The starting design is an antibody Fv that sits against a largely helical patch of a response regulator receiver domain protein from Actinomycetes, using heavy CDR-H2 and CDR-H3 and light CDR-L1 and CDR-L3.

Target sequence: MTRITIVEDQTILLDSLASAIDAEDDFTVVDKLTDAAAIHASVRIHPVDLVLMDVVTENSSGLSESTKLKRDHPNLKVVIFTAMPDAAFLQEAHEAGVDSFVYKNISTPDLLAVLRSTMQGDSSFPGATALPSFGANELNQREMQVLRLVCAGYARKEIAKKMYLSENTIKSYITQLLAKSGFSSVARLALWAVSSGYIVVQDNDTDCG

Starting design: VH: QVQLQESGPGLVKPSETLSLTCTVSGFSVSSYPWHWVRQAPGKGLEWLGVIEVDRSTYYNTPFTSRLTISVDTSKNQFSLKLSSVTAADTAVYYCARDDDFALDHWGQGTLVTVSS VL: EIVLTQSPDFQSVTPKEKVTITCRASQSVIDLLHWYQQKPDQSPKLLIKHATTLESGIPSRFSGSGSGTDFTLTINSLEAEDAATYYCQQNYDYLSTFGQGTKLEIK

Co-folded model of the target and the binder:
Amino acid sequence: MTRITIVEDQTILLDSLASAIDAEDDFTVVDKLTDAAAIHASVRIHPVDLVLMDVVTENSSGLSESTKLKRDHPNLKVVIFTAMPDAAFLQEAHEAGVDSFVYKNISTPDLLAVLRSTMQGDSSFPGATALPSFGANELNQREMQVLRLVCAGYARKEIAKKMYLSENTIKSYITQLLAKSGFSSVARLALWAVSSGYIVVQDNDTDCG
Amino acid sequence: QVQLQESGPGLVKPSETLSLTCTVSGFSVSSYPWHWVRQAPGKGLEWLGVIEVDRSTYYNTPFTSRLTISVDTSKNQFSLKLSSVTAADTAVYYCARDDDFALDHWGQGTLVTVSS
Amino acid sequence: EIVLTQSPDFQSVTPKEKVTITCRASQSVIDLLHWYQQKPDQSPKLLIKHATTLESGIPSRFSGSGSGTDFTLTINSLEAEDAATYYCQQNYDYLSTFGQGTKLEIK
Repeated sequence: MTRITIVEDQTILLDSLASAIDAEDDFTVVDKLTDAAAIHASVRIHPVDLVLMDVVTENSSGLSESTKLKRDHPNLKVVIFTAMPDAAFLQEAHEAGVDSFVYKNISTPDLLAVLRSTMQGDSSFPGATALPSFGANELNQREMQVLRLVCAGYARKEIAKKMYLSENTIKSYITQLLAKSGFSSVARLALWAVSSGYIVVQDNDTDCG
Repeated sequence: QVQLQESGPGLVKPSETLSLTCTVSGFSVSSYPWHWVRQAPGKGLEWLGVIEVDRSTYYNTPFTSRLTISVDTSKNQFSLKLSSVTAADTAVYYCARDDDFALDHWGQGTLVTVSS
Repeated sequence: EIVLTQSPDFQSVTPKEKVTITCRASQSVIDLLHWYQQKPDQSPKLLIKHATTLESGIPSRFSGSGSGTDFTLTINSLEAEDAATYYCQQNYDYLSTFGQGTKLEIK
């Protein structure tokens, strides 16, 4: 019987997830939290094997709290569950030692499969392919912004306009992205980033091309 | 032609808030990032912070708890507030326009002295 | 944070000579390094943007070179009016920084 705590600020979703997980014979929900900061007190009070943690908000401490959880409880499994697949969040979660990472558009059967495999010692992350250099050469916020716009299909001129920069400045950032990633072209980097889930493209982003 | 003019009190008492305004002529304050830079007498340039076009602000690390940069689009101005000042905050304060990451236009600077 | 170290701190130079000033960044700033001139009692003035691009209205005796971590400002035939303090600045990261400055005097 795997004991699960869920952290989700939307109470309707929280209750729905708890019901779906509790319906399984091998799972039991032992706590439901709407604030990630409450997780440390909850873990002390309720024995738990896995925490399903939402990192949705801009001021959310869910990823920061997950880092502390893995440091303080190395055997506790932490699964990040997010609607906003920011590449910064994915990279930070991987470096914090988070055990699995899923997007909220996942089906309930697939989520349960990830929870089960995570308890068996497997790790599930979108785009498990590692870029050769990214671990040592993390992207800064401006590089990440450029990468998101490249993945949305914007040409350099359009990116420059959107970021209020010259095309030469955007070219400099693209060159740096290629140098940090090890890809030979921006098209290959974008294909990898989108296909691996490192960057998730919204429908309206692609229509701006 | 872009012109920048700093204004505000030249004397501020310790522990009070330093408040400066930069008036922008020739361009909309909404179209560019804007920086504040200061220079203590006889010293080098010290970057204080920036307000981006999307109104995000980034402050130099020693100032994160004391500094606020804001924009007033109706007056075509941007401003600096630095709380809890000490004598170490005595400096000439410059406002500057960011164009493609280079600071291509600067105000004339205004001396602010922190003294009791 | 990205530290910019200029060299030299001070230089006394004869008119008509070539002057070089260096700026070294603690990590790569690609080409997002800029050079400013500040004369006594004046505001800084942009000379060179993006490591190598001469700002409009700046005399052609000024030039910039370098990329990544090592940058150079060159004055190819010093004029008396070039006596000033020179600063490098990176704006590659949101937390921008300036070098400590290089003061040039005319002999």

All structures and binding outcomes here come from computation, not from laboratory measurement. Residues are numbered sequentially along each chain rather than by an antibody scheme.

Heavy Phe101 lies against target Arg142, Leu165, Thr169 and Tyr173, while heavy Glu52 forms a salt bridge with that arginine. Light Tyr92 rests against target Asn140, Glu143 and Tyr173. Hydrogen bonds join heavy Asp100 to target Ser166 and Thr169, light Asp31 to target Ser172, and the light Asn91 backbone to target Arg142. Each variant is built from and compared with the best design so far, called the template.

The first variant carries heavy p.Asp100Tyr, replacing the aspartate that hydrogen-bonds to target Thr169 and to both the backbone and side chain of Ser166. In this prediction, the change renders the binder less sticky toward the target, and the template stands. No reliable pose emerges, but a bulky ring probably cannot reproduce the bonds of a compact carboxylate.

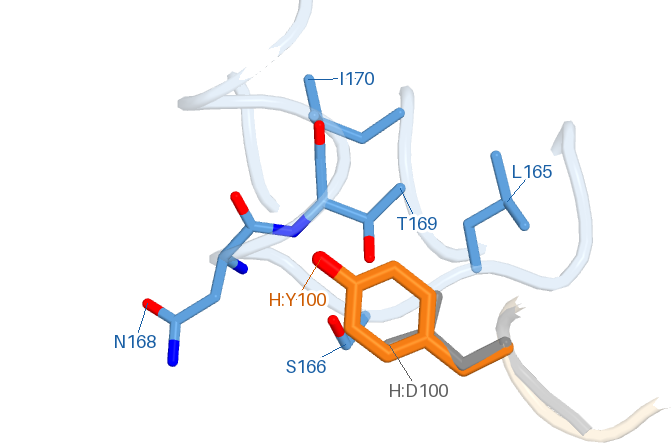
Heavy p.Asp100Tyr is overlaid on the template pose, with the old side chain gray, the new one orange, and target residues including Ser166 and Thr169 blue. Only one of the repeated predictions is pictured each time, with dashes for its possible hydrogen bonds; the description keeps to bonds found in a majority of the models.

Heavy p.Ser31His/light p.Asp93Pro alters residues that only graze target Tyr164 and Arg142, respectively. Computationally, this variant binds unfavorably compared with the template and is set aside. Its placement is uncertain. Proline might distort CDR-L3 beside light Tyr92, although the histidine could also be responsible.

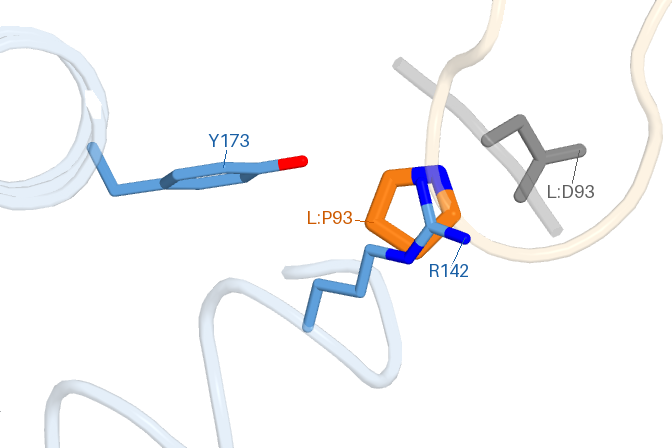
Light p.Asp93Pro is overlaid on the template pose near target Arg142 and Tyr173.

In CDR-L1, light p.Ile30Pro/p.Leu32Ile replaces an isoleucine lying against target Ser172 and Gln176 and a leucine against target Tyr173. The prediction, in short, is likely better binding, and both changes enter the template. Light Pro30 keeps the Gln176 contact, light Ile32 merely brushes target Thr169, and light Tyr92 loses its hydrogen bond to target Asn140. These sparser contacts do not explain the gain. Proline may steady the loop, but neither change can be credited alone.

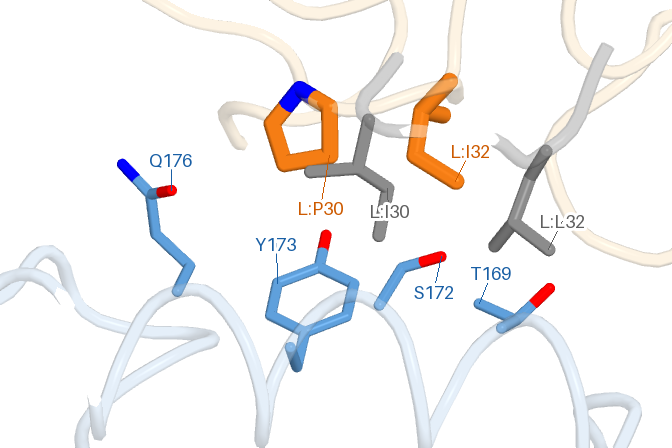
Light p.Ile30Pro/p.Leu32Ile is shown with target Thr169, Ser172, Tyr173 and Gln176.

Heavy p.Tyr58Lys/light p.Tyr92Asp exchanges two rings for charged side chains. Heavy Tyr58 scarcely reaches target Gln141, whereas light Tyr92 contacts target Glu143, Tyr173 and Gln176. In this model, the pair appears to leave the binder far worse at binding, with no dependable pose, and it is dropped. Lost packing at light 92 and repulsion from target Glu143 are plausible causes, though the lysine may contribute.

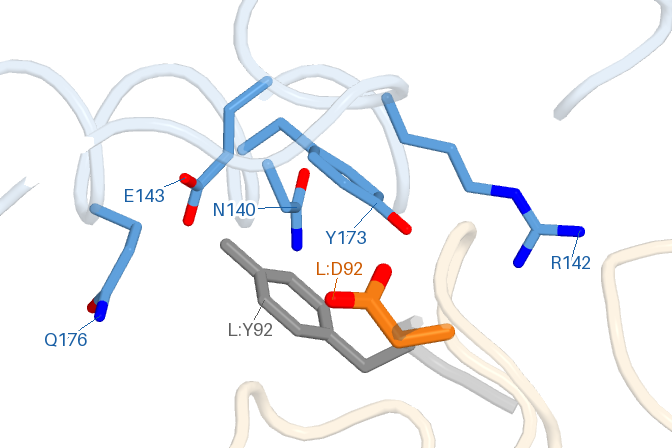
Light p.Tyr92Asp is overlaid on the template pose near target Glu143, Tyr173 and Gln176.

Light p.Pro30Asp puts a carboxylate where proline rests on target Gln176. The predicted outcome is a large loss of affinity, so proline stays. The variant cannot be placed with confidence. Both isoleucine and proline fit here, suggesting that the site suits nonpolar side chains better than a charge that is costly to remove from water.

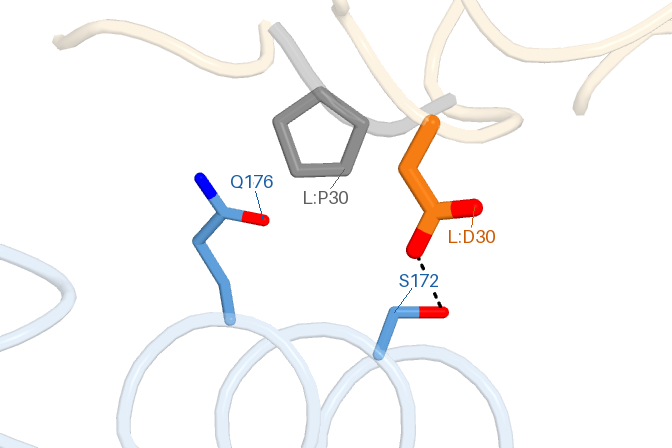
Light p.Pro30Asp is shown with target Ser172 and Gln176.

In CDR-H2, heavy p.Val53Ala/p.Thr57Pro shortens a valine that leans on target Tyr164 and replaces a threonine just within reach of target Lys68. By the calculation, the pair appears to compromise binding and is not kept. Heavy Ala53 still meets Tyr164, while heavy Pro57 has no consistent target contact. Either a smaller packing surface or a constrained backbone could account for the loss.

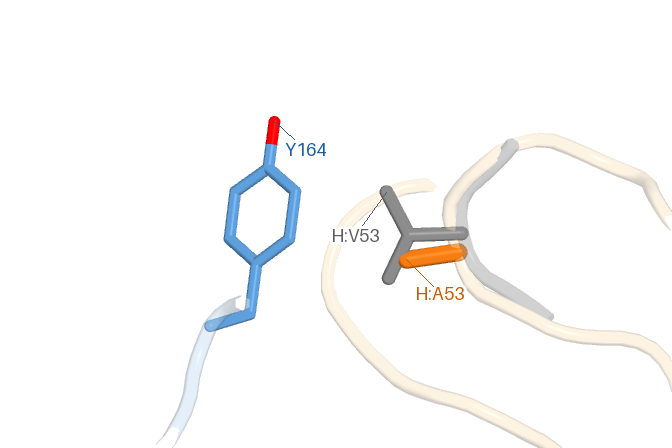
Heavy p.Val53Ala is shown with target Tyr164.

Heavy p.Ser56Pro/light p.Ile32Val alters two marginal contacts, the serine's with target Ser64 and Lys68 and the isoleucine's with target Thr169. As modelled, the changes render the binder far less sticky, and the template is retained. No trustworthy pose results, and such faint contacts do not explain so large an effect. Proline may disturb the shape of CDR-H2, but its effect cannot be separated from the valine's.

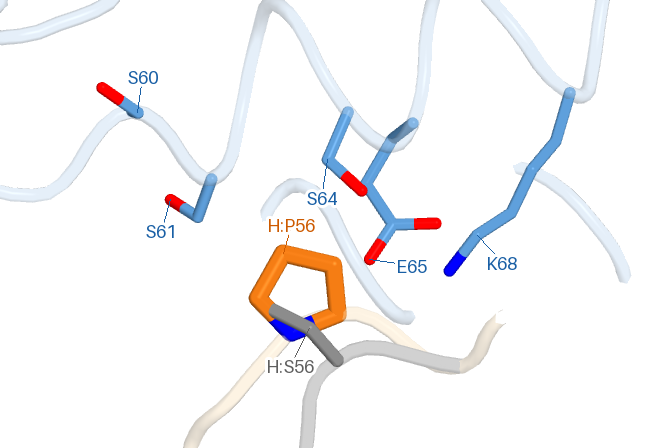
Heavy p.Ser56Pro is overlaid on the template pose near target Ser64, Glu65 and Lys68.

Light p.Tyr94Thr replaces a CDR-L3 tyrosine that lies across target Gln141 and Arg142 and hydrogen-bonds to Gln145. Computationally, this variant binds favorably compared with the template and takes its place. Light Thr94 keeps only the Arg142 contact, but heavy Tyr58 now settles against target Gln141, and the light Tyr92 backbone regains a hydrogen bond to target Arg142. Removing the ring may let these neighbors sit closer.

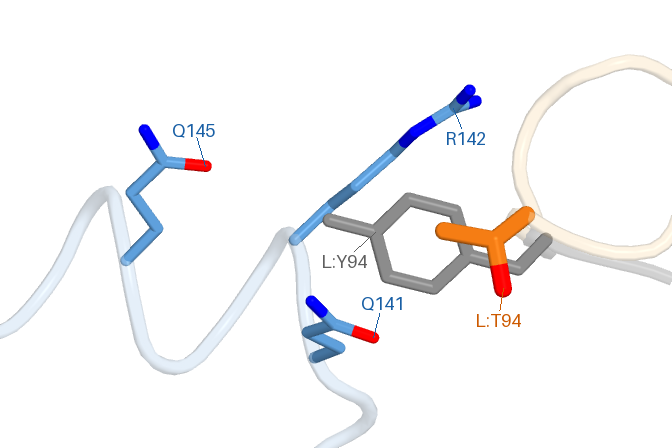
Light p.Tyr94Thr is shown with target Gln141, Arg142 and Gln145.

Heavy p.Glu52Gln/light p.Thr94Gln changes two partners of target Arg142, the salt-bridging glutamate and the adjoining threonine. In brief, the model indicates likely no change in binding, and the template stays. Heavy Gln52 hardly reaches the arginine, and light Tyr92 loses its backbone bond to it. Light Gln94, however, lies against target Gln141 and hydrogen-bonds to its backbone. Gains may offset losses, or the salt bridge may contribute little.

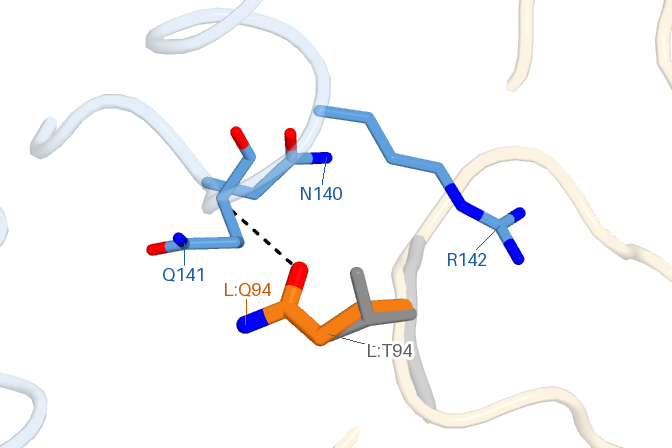
Light p.Thr94Gln is shown near target Asn140, Gln141 and Arg142, with the template overlaid on the variant's pose.

Light p.Tyr92His replaces the tyrosine that fits against target Glu143, Tyr173 and Gln176, hydrogen-bonding to Glu143 through its side chain and to Arg142 and Tyr173 through its backbone. In this model, histidine appears to leave the binder far worse at binding and is not adopted. No pose is well supported, but the smaller, more polar ring probably covers this surface poorly.

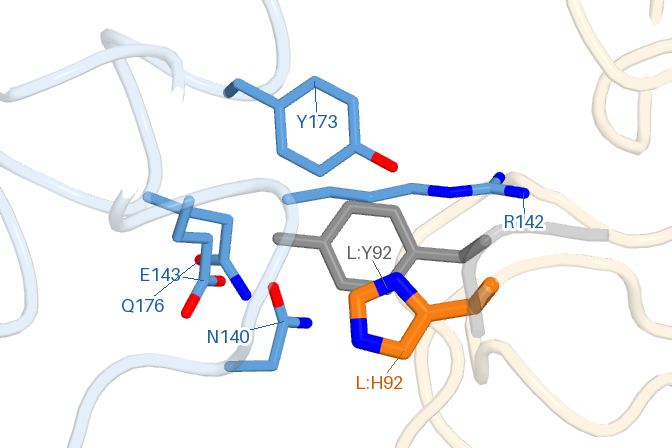
Light p.Tyr92His is shown with target Asn140, Arg142, Glu143, Tyr173 and Gln176.

Light p.Tyr92Leu offers the same target residues a branched aliphatic side chain in place of the ring. The predicted outcome is a large loss of affinity, and tyrosine remains. With no settled pose to inspect, the inference is that hydrophobicity alone is insufficient and a broad, flat shape matters.

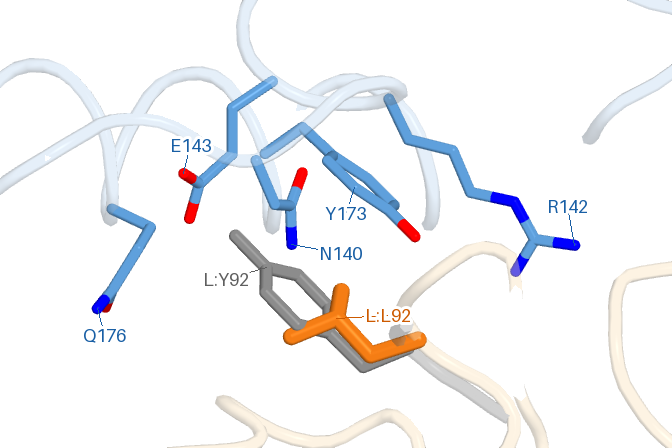
Light p.Tyr92Leu is overlaid on the template pose near target Glu143, Tyr173 and Gln176.

Heavy p.Phe101Leu replaces the CDR-H3 ring lodged among target Arg142, Leu165, Thr169 and Tyr173. By the calculation, the change appears to boost binding, and it joins the template. Leucine touches the same residues, so the contacts alone do not explain the gain. A smaller, more flexible side chain may fit with less strain.

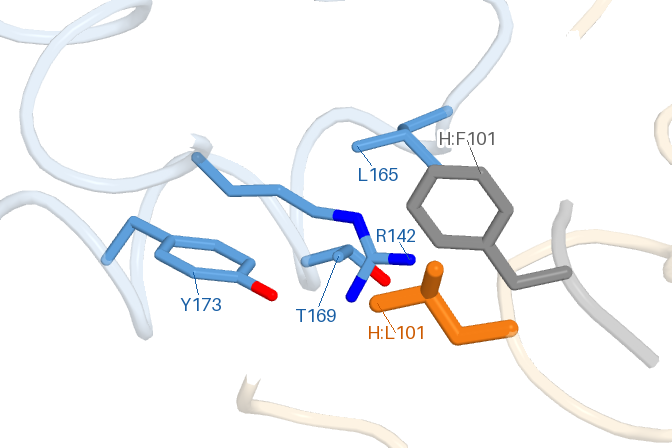
Heavy p.Phe101Leu is shown with target Arg142, Leu165, Thr169 and Tyr173.

Light p.Tyr92Phe removes the hydroxyl that bonds to target Glu143. The prediction, briefly put, is likely no change in binding, and the template keeps tyrosine. Light Phe92 still lies against target Glu143, Tyr173 and Gln176, and its backbone bonds to target Asn140 as well as Arg142 and Tyr173. Taken with the histidine and leucine variants, this suggests that the six-membered ring matters more than the hydroxyl.

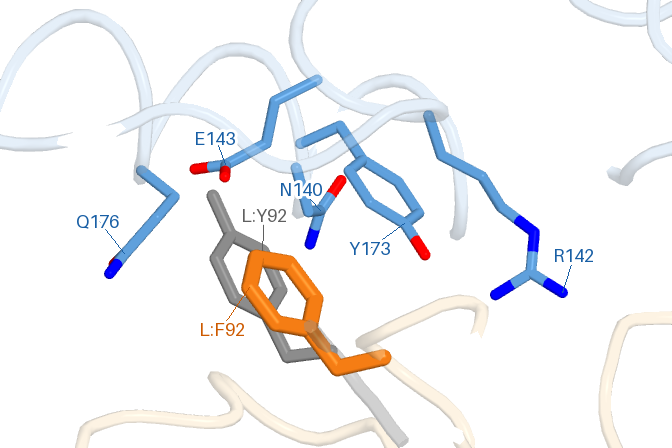
Light p.Tyr92Phe is shown with target Asn140, Arg142, Glu143, Tyr173 and Gln176.

Heavy p.Leu101Phe/light p.Asp93Pro restores phenylalanine where leucine meets target Arg142, Leu165, Thr169 and Tyr173, and replaces an aspartate that skims target Asn140 and Arg142. In this model, the pair appears to leave the binder far worse at binding, without a credible pose, and it is discarded. Undoing the leucine change probably explains part of the loss. Light Pro93 occurs in two unfavorable variants, which makes it suspect, although it is never tested alone.

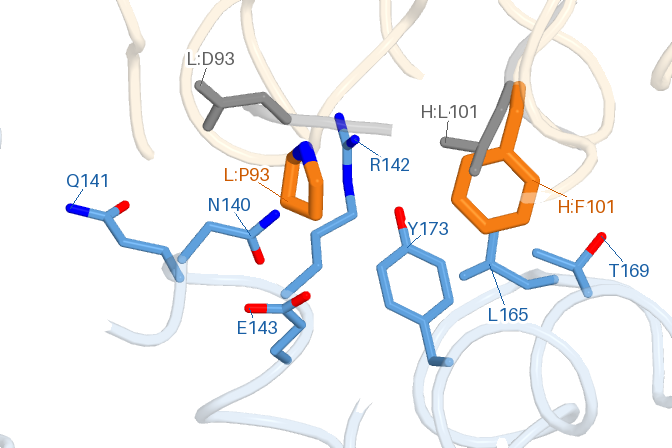
Heavy p.Leu101Phe/light p.Asp93Pro is overlaid on the template pose near target Asn140, Arg142, Leu165, Thr169 and Tyr173.

The best design overall carries heavy p.Phe101Leu and light p.Ile30Pro/p.Leu32Ile/p.Tyr94Thr. It is predicted to bind far better than the starting design, through a confidently modelled interface in which heavy Tyr58 also hydrogen-bonds to target Gln141.

Final design: VH: QVQLQESGPGLVKPSETLSLTCTVSGFSVSSYPWHWVRQAPGKGLEWLGVIEVDRSTYYNTPFTSRLTISVDTSKNQFSLKLSSVTAADTAVYYCARDDDLALDHWGQGTLVTVSS VL: EIVLTQSPDFQSVTPKEKVTITCRASQSVPDILHWYQQKPDQSPKLLIKHATTLESGIPSRFSGSGSGTDFTLTINSLEAEDAATYYCQQNYDTLSTFGQGTKLEIK

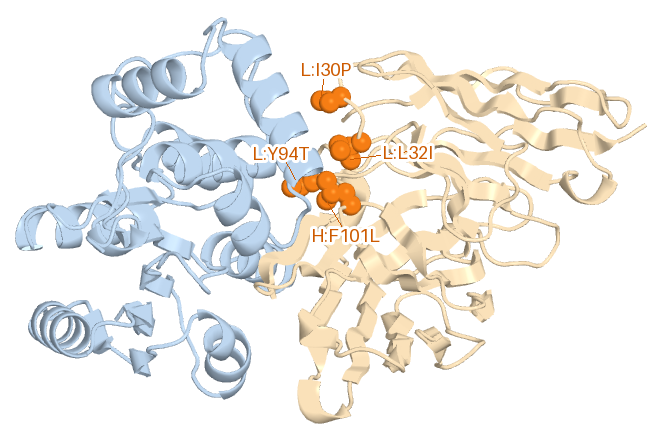
The final complex is shown with the target pale blue, the binder pale orange, and side chains that differ from the start as orange spheres.

For this target, the predictions favor closely fitted side chains around its Arg142 and Tyr173: leucine over phenylalanine at heavy 101, tyrosine or phenylalanine at light 92, and threonine over tyrosine at light 94. They also favor aspartate at heavy 100 for hydrogen bonds to target Ser166 and Thr169, and light Pro30 paired with Ile32 beside the target helix bearing Gln176. Heavy Val53 supplies packing on target Tyr164, while the heavy Glu52 salt bridge appears replaceable, at least alongside light Gln94. The predictions argue against tyrosine at heavy 100, aspartate at light 30, and histidine, leucine or probably aspartate at light 92. Less certainly, because each comes with another change, they discourage proline at heavy 56, heavy 57 and light 93.